Mutations in an antibody Fv against urease subunit gamma

The target was urease subunit gamma from Sinorhizobium fredii.

Target sequence: MNLTPREKDKLLISMAAMVARRRLERGVKLNHPEAIALITDFVVEGARDGRSVAELMEAGAHVLTRDQVMEGIAEMIHDIQIEATFPDGTKLVTVHEPIR

Starting Fv, with VH and VL each numbered sequentially: VH: QVQLVQSGAEVKKPGASVKVSCKASGYTFTDYEMNWMRQAPGQGLEWMGWITHHYGLRKYADKFQGRVTFTLDTSISTAYMELSRLRSDDTAVYYCARDDKGSSAFDYWGQGTLVTVSS VL: DVVMTQSPLSLPVTLGQPASISCRSSQSLDVLFQPTRLHWYLQKPGQSPQLLIYKVSNRFSGVPDRFSGSGSGTDFTLKISRVEAEDVGVYYCMQNIFSPVTFGQGTKLEIK

Predicted complex (target, then binder):
Amino acid sequence: MNLTPREKDKLLISMAAMVARRRLERGVKLNHPEAIALITDFVVEGARDGRSVAELMEAGAHVLTRDQVMEGIAEMIHDIQIEATFPDGTKLVTVHEPIR
Amino acid sequence: QVQLVQSGAEVKKPGASVKVSCKASGYTFTDYEMNWMRQAPGQGLEWMGWITHHYGLRKYADKFQGRVTFTLDTSISTAYMELSRLRSDDTAVYYCARDDKGSSAFDYWGQGTLVTVSS
Amino acid sequence: DVVMTQSPLSLPVTLGQPASISCRSSQSLDVLFQPTRLHWYLQKPGQSPQLLIYKVSNRFSGVPDRFSGSGSGTDFTLKISRVEAEDVGVYYCMQNIFSPVTFGQGTKLEIK
């Protein structure tokens, strides 16, 4: 399989998010990288769906609740910064205090 | 062009409160979060917390929880930090700084406000 | 909390010579799908801190090209290729990928 670095990163995000989602469905609390991956994938897919930066900044903070992550993870994550491709170009989406 | 101008130096007694202002200009105030730091004489930098207009969010470092309050007045593009029950070890220069979206760093800082707590 | 440890704490340098400052974090700052948020500030005597380098290696606007940053994981370095008189001050590293935001202790650079 001959993937570019960007294609590999996209695959890793998607796979990590799928793993995180399966764990969440089984009632397993997510660790730090799993929480990051799930929120990142949500924003990336929302951008491809044509949702606005402003909409994704807010919606990204409602992907996970405090009860869905391991103790301390919510407090540990200050914000998540995602470079995502929208129909009109690549833009930066910052999700502030993503787990409340 | 981006500028953060803080209120002037203050002298307070132990047990009092102080409110430091930070007036922003040259950018859209509500689009950026504001961080507060302090620096005791001859010491390093210490983060106190941040505030943003988005969703009314604010966070205080554990050391200051219960004594510090951050507020914003968006009509005059001004951030405030209020520290109560002052002690002599609260003597420091207090800084506001903007958290830049692109760099994720504190790209512009206020000039600092010296707060002296003495009996 | 992520502890940021700088070395040296005092750095006397001869004018025109190179300088190097180390910053070590108590845990990796490399987070999956996130840029590494390690930043460098200079506080000149009597002034507020000013941003020099953001995200490990990016020079902030107006910062001379004699300043460079490098590193990954837990080990980061700020280099000045030829120290000038205006470089005197205290250098701080900072991380803000993990809460709380933490600074190194500072490295005081002075001319011999």

All structures and binding effects described here came from computation, not from measurement.

Mutant 1 combined VH Y55N, VH D99L and VL S99Y. The starting Fv, which served as the working design, could not be placed reliably on the target, so the old residues had no assignable contacts. The mutations made predicted binding weaker. The mutant's placement was also uncertain, leaving the loss unexplained.

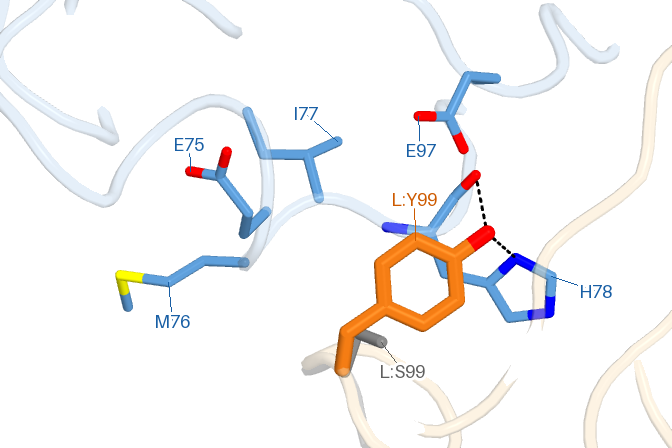
VL S99Y, with the old side chain in gray, the new one in orange, and target E75, M76, I77, H78 and E97 in blue. The close-ups each come from a single predicted structure, whose polar contacts are dashed; only those that persist from model to model count as bonds in the text.

Mutant 2 paired VH Y55N and VL S99Y with VH T52N in CDR-H2, again at positions with no known partners. What came of it was a decline in predicted binding. No dependable contacts emerged. The two mutations shared with mutant 1 were suspects, but neither had been isolated.

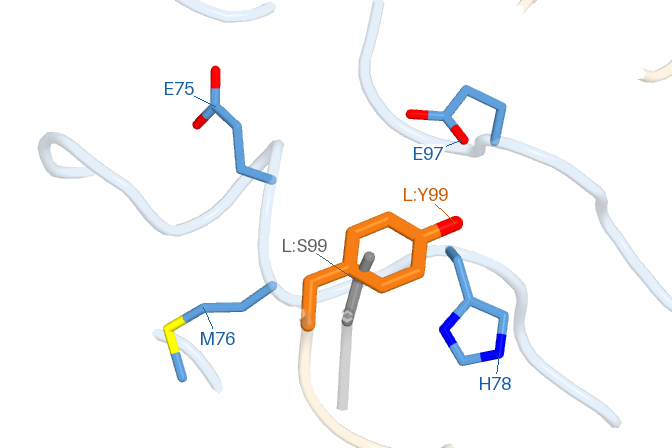
VL S99Y beside target E75, M76, H78 and E97.

Mutant 3 removed a CDR-H2 ring through VH Y55N and lengthened a CDR-L1 side chain through VL V31L. It likely ranked below the working design as a binder. With the complex unresolved, either change could have been responsible.

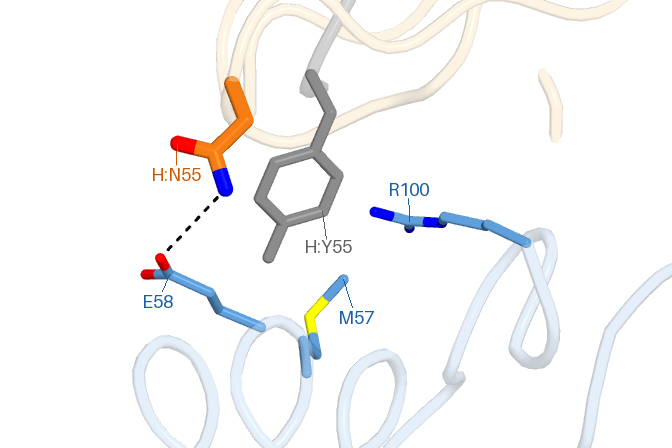
VH Y55N with target M57, E58 and R100.

Mutant 4 carried VH E33D, VH Y55G and VL F98Y, which shortened an acid, deleted a side chain and added a hydroxyl. Together they made predicted binding no different. The binding mode stayed uncertain, and the changes may have been individually mild or may have offset one another.

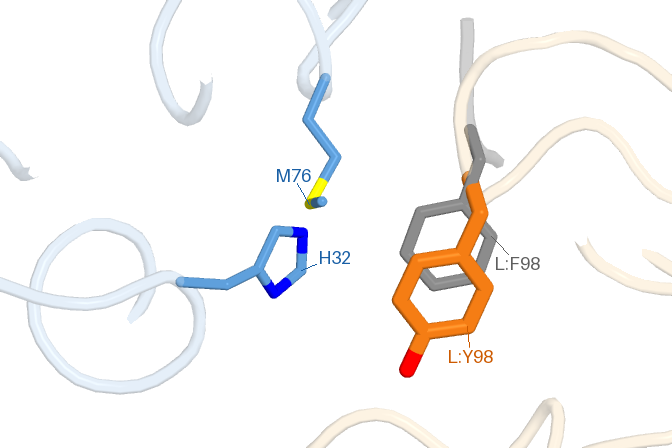
VL F98Y near target H32 and M76.

Mutant 5 altered three loops, with VH E33D in CDR-H1, VH K101H in CDR-H3 and VL F33L in CDR-L1. Introducing them brought a drop in computed binding. There were no trustworthy contacts to say whether the shorter acid, the weaker base or the lost phenyl ring mattered.

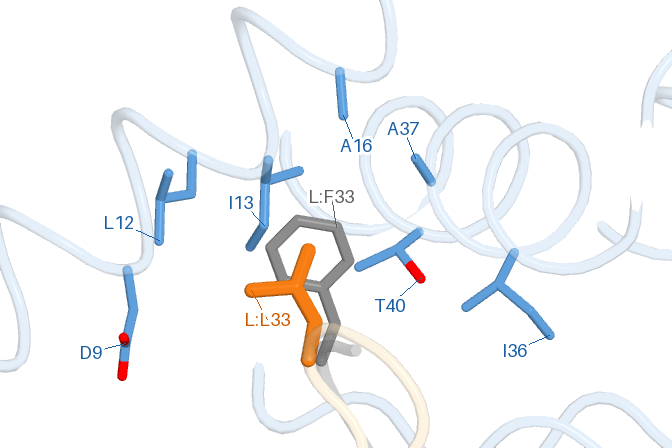
VL F33L among target D9, L12, I13, A16, I36, A37 and T40.

Mutant 6 added two aromatic rings to CDR-L1, through VL L32F and VL P35F, along with VL F98Y in CDR-L3. It was predicted to rank alongside the working design. The extra bulk did not settle the Fv into a defined site.

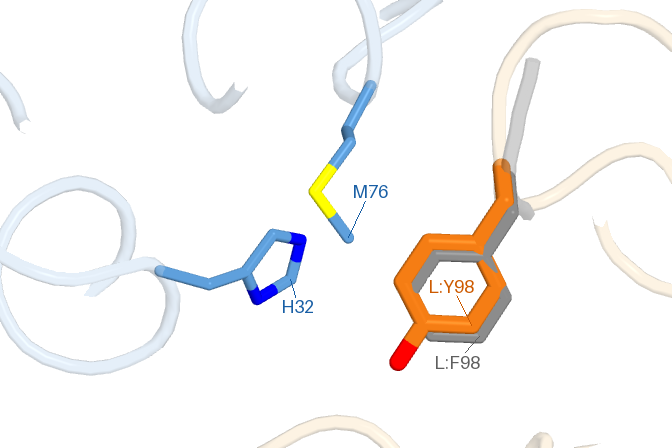
VL F98Y with target H32 and M76.

Mutant 7 removed two charges and a ring through VH E33T, VH K101A and VL F33V. These made modelled binding weaker. The same three positions had now fared poorly with two sets of replacements, suggesting that at least one original residue was useful, though no reliable structure showed which.

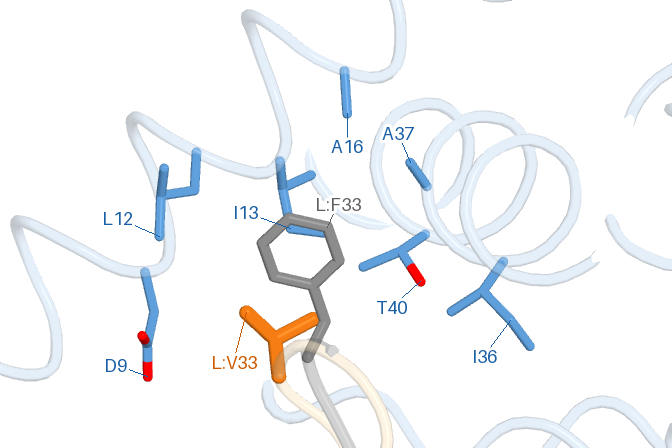
VL F33V among target D9, L12, I13, A16, I36, A37 and T40.

Mutant 8 was VL S99Y alone, replacing a small CDR-L3 serine whose contacts were unknown. The result was a decline in expected binding. Placement remained doubtful, but tyrosine here was unfavorable by itself in the starting Fv and may have contributed to the losses in mutants 1 and 2.

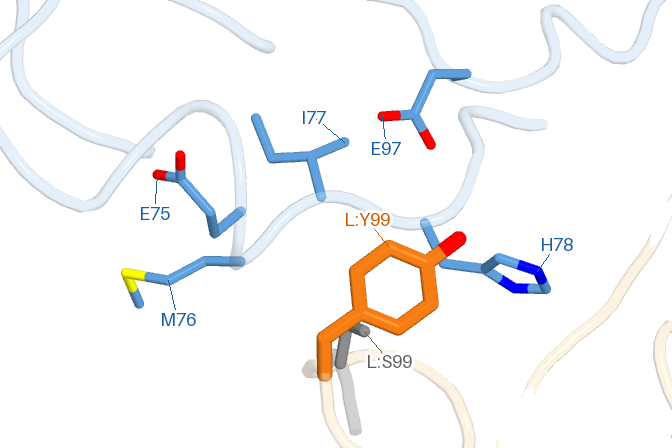
VL S99Y alongside target E75, M76, I77, H78 and E97.

Mutant 9 combined VH E33D, VL F33G and VL F98Y, all at positions without established contacts. It likely ranked below the working design, and its placement was uncertain too. Mutant 4 had carried two of these mutations without a net loss, which cast suspicion on removing the VL F33 ring, although VH Y55G in that mutant clouded the comparison.

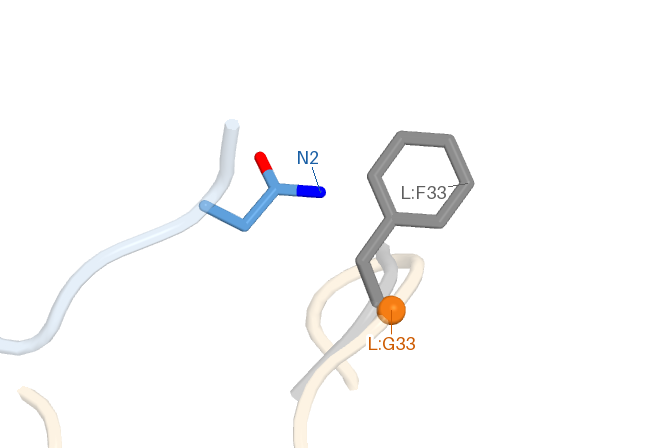
VL F33G near target N2, with the old binder laid onto the new pose.

Mutant 10 combined VH W50H in CDR-H2 with VL S99Q in CDR-L3, where neither old residue had a known partner. The pair made predicted binding stronger, and the Fv now took up a defined position. Both new side chains rested against target H78. VL Q99 also hydrogen-bonded to that histidine and formed a backbone-to-backbone hydrogen bond with target M76. Glutamine's longer reach and polar amide plausibly suited the histidine, but the credit could not be divided between the mutations. This became the working design.

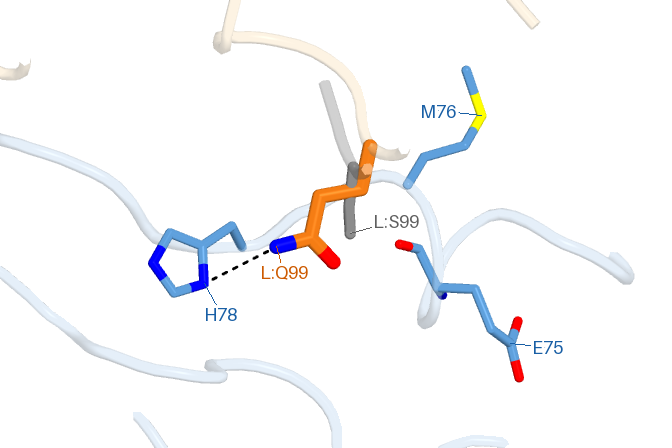
VL S99Q with target E75, M76 and H78.

Mutant 11 carried VH H50W, VH Y55N and VL Q99Y. VH H50 had lain against target H78 and VH Y55 against target H96, while VL Q99 had bonded to target M76 and H78. Introducing the three gave a steep decline in predicted binding. The Fv could no longer be placed reliably, perhaps because several supports around the two target histidines changed at once.

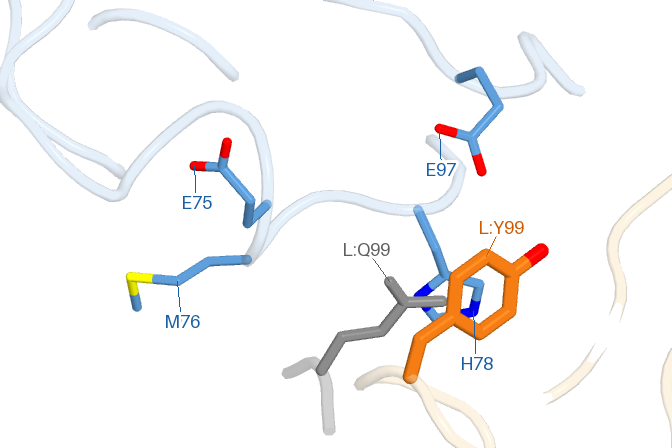
VL Q99Y beside target E75, M76, H78 and E97.

Mutant 12 isolated VL Q99Y, replacing the glutamine that bonded to target H78 and the M76 backbone. It likely ranked far below the working design. The defined binding mode vanished again, so this mutation alone was enough for a large loss. In this background, a rigid ring apparently could not stand in for the flexible amide.

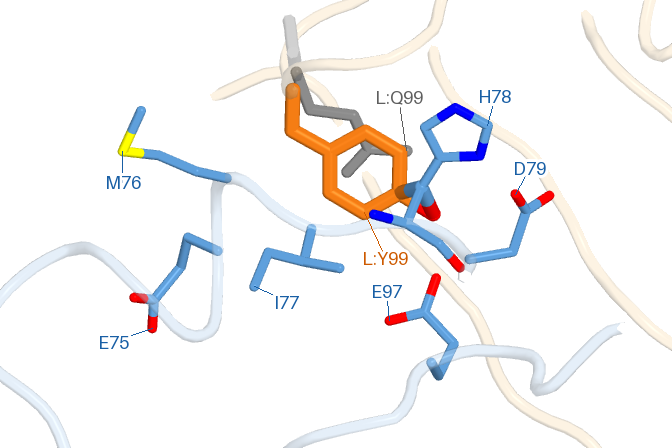
VL Q99Y with target E75 through D79 and E97.

Mutant 13 shortened three side chains through VH E33D, VH Y55N and VL Q99S. VH E33 and VL Q99 had each touched and hydrogen-bonded to target H78, and VH Y55 had leaned on target H96. The mutations made predicted binding slightly weaker. VH D33 bonded to target H96 instead, VH N55 only grazed target R100, and VL S99 kept just the backbone bond to target M76.

Elsewhere, VH W47 met target H78, VH T52 met target H96 and VH H50 bonded to target E97, while VL V31 lost target I36 and VL F33 lost target D9. The gains on VH may have partly offset the losses.

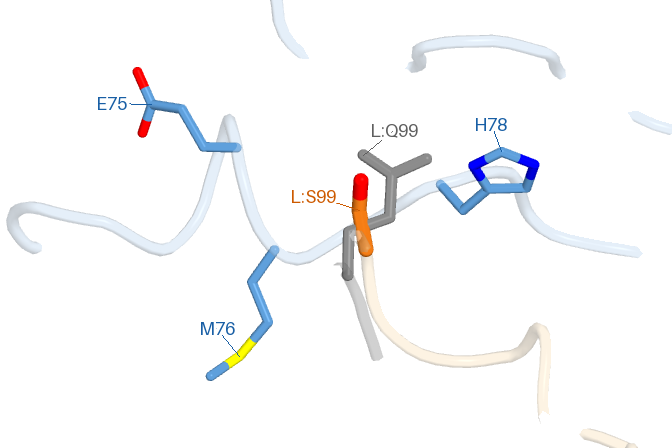
VL Q99S near target E75, M76 and H78.

Mutant 14 combined VH H50W, VH Y55N and VL I97Q. The old VH residues had contacted target H78 and H96, respectively, and VL I97 had only brushed target M76. What followed was a large improvement in predicted binding. VH W50 spread across target H78, H96 and E97, whereas VH N55 and VL Q97 made only glancing contact with target R100 and M76, respectively. VL F33 gained target I82, and VL Q99 traded its hydrogen bond to target H78 for one to the target E75 backbone. The broad indole may have covered this patch better than histidine, though it had not been sufficient in the starting Fv or mutant 11. All three mutations were carried into the working design.

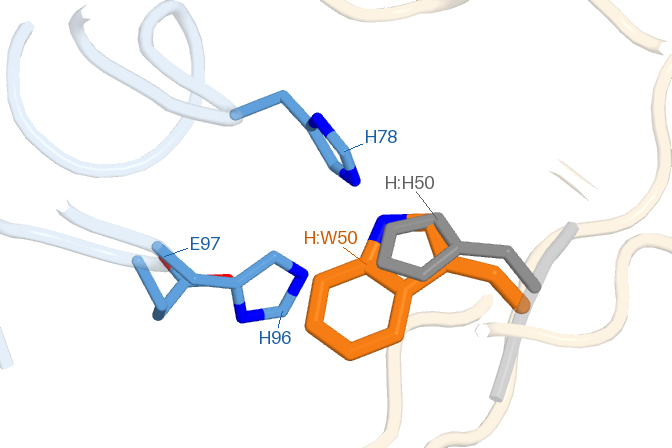
VH H50W with target H78, H96 and E97.

Mutant 15 applied VL Q99Y to this new background, where the glutamine bonded to the backbones of target E75 and M76 and lay against M76 and H78. It likely ranked level with the working design. VL Y99 kept the M76 bond and both packing contacts, and hydrogen-bonded to target H78 in place of E75. VL R37 gained a bond to the target D79 backbone, VL F33 lost target D9, and VH K59 came near the like charge of target R66.

This mutant differed from mutant 11 only by VL I97Q, yet was predicted to fare much better. VL Q97 therefore mattered, at least alongside VL Y99. Its marginal target contact did not explain why, and an effect on the shape of CDR-L3 was one possibility. The working design kept VL Q99.

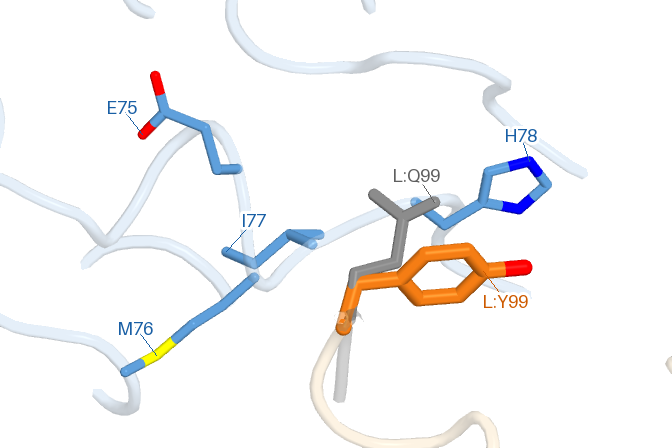
VL Q99Y alongside target E75, M76, I77 and H78.

Mutant 16 carried VL L32V, VL Q34M and VL Q99L. VL L32 had rested on the target helix bearing D9, L12 and I13. VL Q34 had contacted target I80 and Q81 and bonded to the Q81 backbone, and VL Q99 had held the backbone at target E75 and M76. The mutations made computed binding much weaker, and no reliable placement survived. Methionine and leucine cannot reproduce an amide's hydrogen bonds, and valine reaches less far than leucine, so any of the three could have contributed.

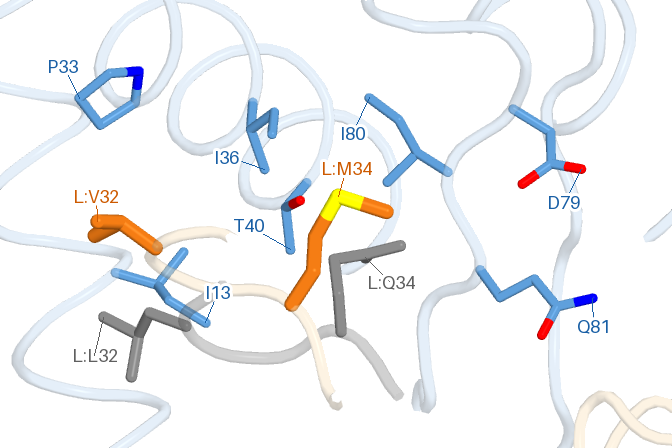
VL Q34M and VL L32V with target I13, P33, I36, T40, D79, I80 and Q81.

Mutant 17 was VL L32K alone, at the leucine lying against target D9, L12 and I13. Introducing it produced a decline in predicted binding. The lysine formed no salt bridge with target D9 and merely skimmed target I36. VL V31 lost target I36 and VL F33 lost target D9 and T40, although VL F33 picked up target L12 and VH T52 reached target H96. A charge on this largely nonpolar patch probably unsettled the fit of CDR-L1.

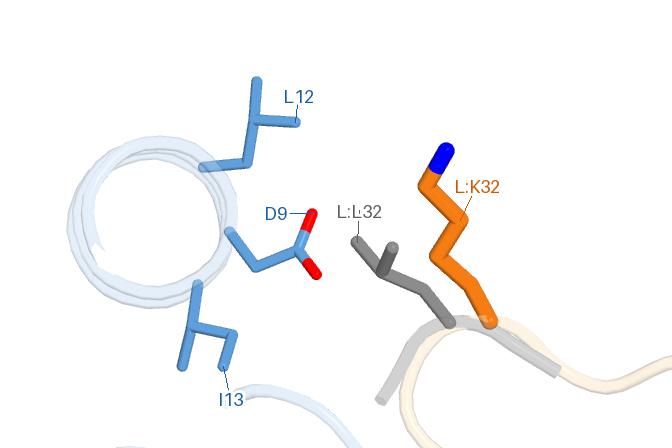
VL L32K beside target D9, L12 and I13.

Mutant 18 was VH G102D, at a CDR-H3 glycine that scarcely reached target Q81. It was expected to rank alongside the working design. The aspartate lightly touched target Q81 and L92, while VH K59 and VL R37 gained bonds to the backbones of target E75 and D79, respectively. The position seemed peripheral enough to accept an acid, and the added bonds brought no clear benefit. The mutation was not kept.

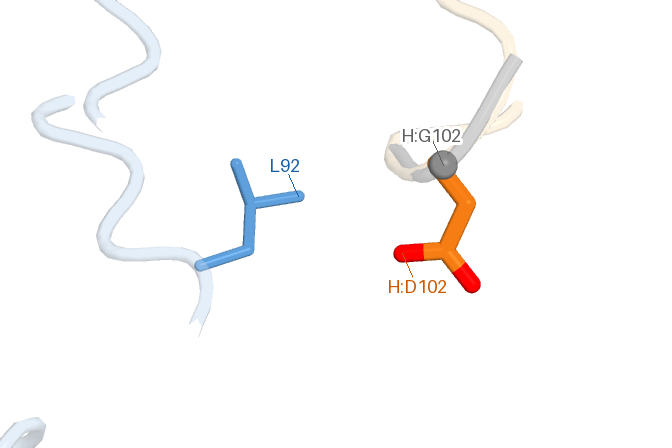
VH G102D near target L92.

Mutant 19 was VH K59H, at a CDR-H2 lysine in faint contact with target E75 and E97. It made predicted binding slightly stronger. The histidine had no consistent target partner, and VL Q99 no longer lay against target H78, so the contacts did not explain the small gain. The mutation joined the working design.

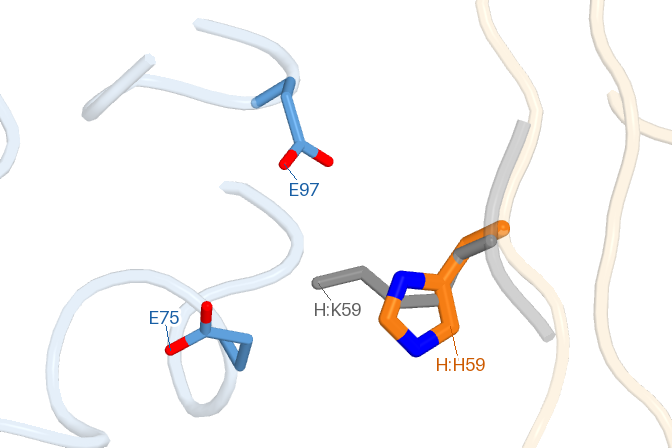
VH K59H with target E75 and E97.

Mutant 19 was the best design overall, predicted to bind far better than the starting Fv, with moderate confidence in its modelled interface. It differed from the start by VH Y55N, VH K59H, VL I97Q and VL S99Q, since VH W50 had been restored.

Final sequence: VH: QVQLVQSGAEVKKPGASVKVSCKASGYTFTDYEMNWMRQAPGQGLEWMGWITHHNGLRHYADKFQGRVTFTLDTSISTAYMELSRLRSDDTAVYYCARDDKGSSAFDYWGQGTLVTVSS VL: DVVMTQSPLSLPVTLGQPASISCRSSQSLDVLFQPTRLHWYLQKPGQSPQLLIYKVSNRFSGVPDRFSGSGSGTDFTLKISRVEAEDVGVYYCMQNQFQPVTFGQGTKLEIK

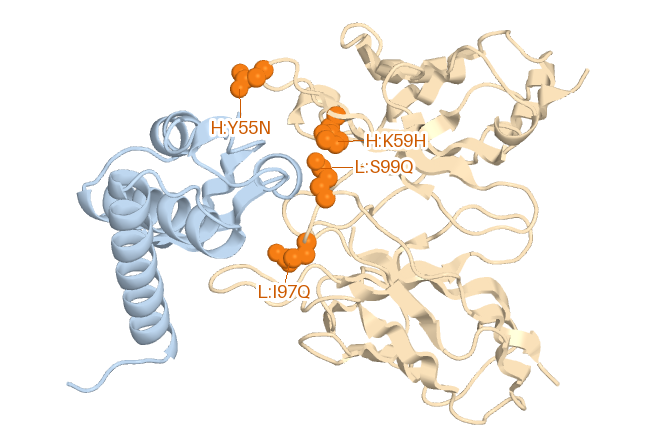
The whole final complex, with the target in pale blue, the binder in pale orange and the side chains that differ from the start as orange spheres.

The predictions favored a binder that laid nonpolar CDR-L1 side chains against the target's helices. VL V31 covered target H32 and I36, VL L32 covered target D9, L12 and I13, and the VL F33 ring sat among target R6, D9, K10, I13, T40, V44 and I82. Aromatic side chains served elsewhere too, with VL F98 against target H32 and M76, and VH W50 across target H78, H96 and E97, the last also touched by VH L57.

Along the target's strands and the residues next to them, the models favored polar partners. VH E33 hydrogen-bonded to target H78 and H96, VL R37 formed a salt bridge with target D79, and VL Q34, VH S104 and the VH K101 backbone bonded to target Q81. In CDR-L3 they favored glutamine at VL 97, despite its sparse contact, and at VL 99, which held the backbone of target E75 and M76. Histidine was slightly preferred to lysine at VH 59.

The predictions argued against lysine at VL 32, and against tyrosine at VL 99 unless VL Q97 was present. On the weaker evidence of combined mutations, they also disfavored shrinking VL F33 or replacing the amides of VL Q34 and VL Q99 with nonpolar side chains.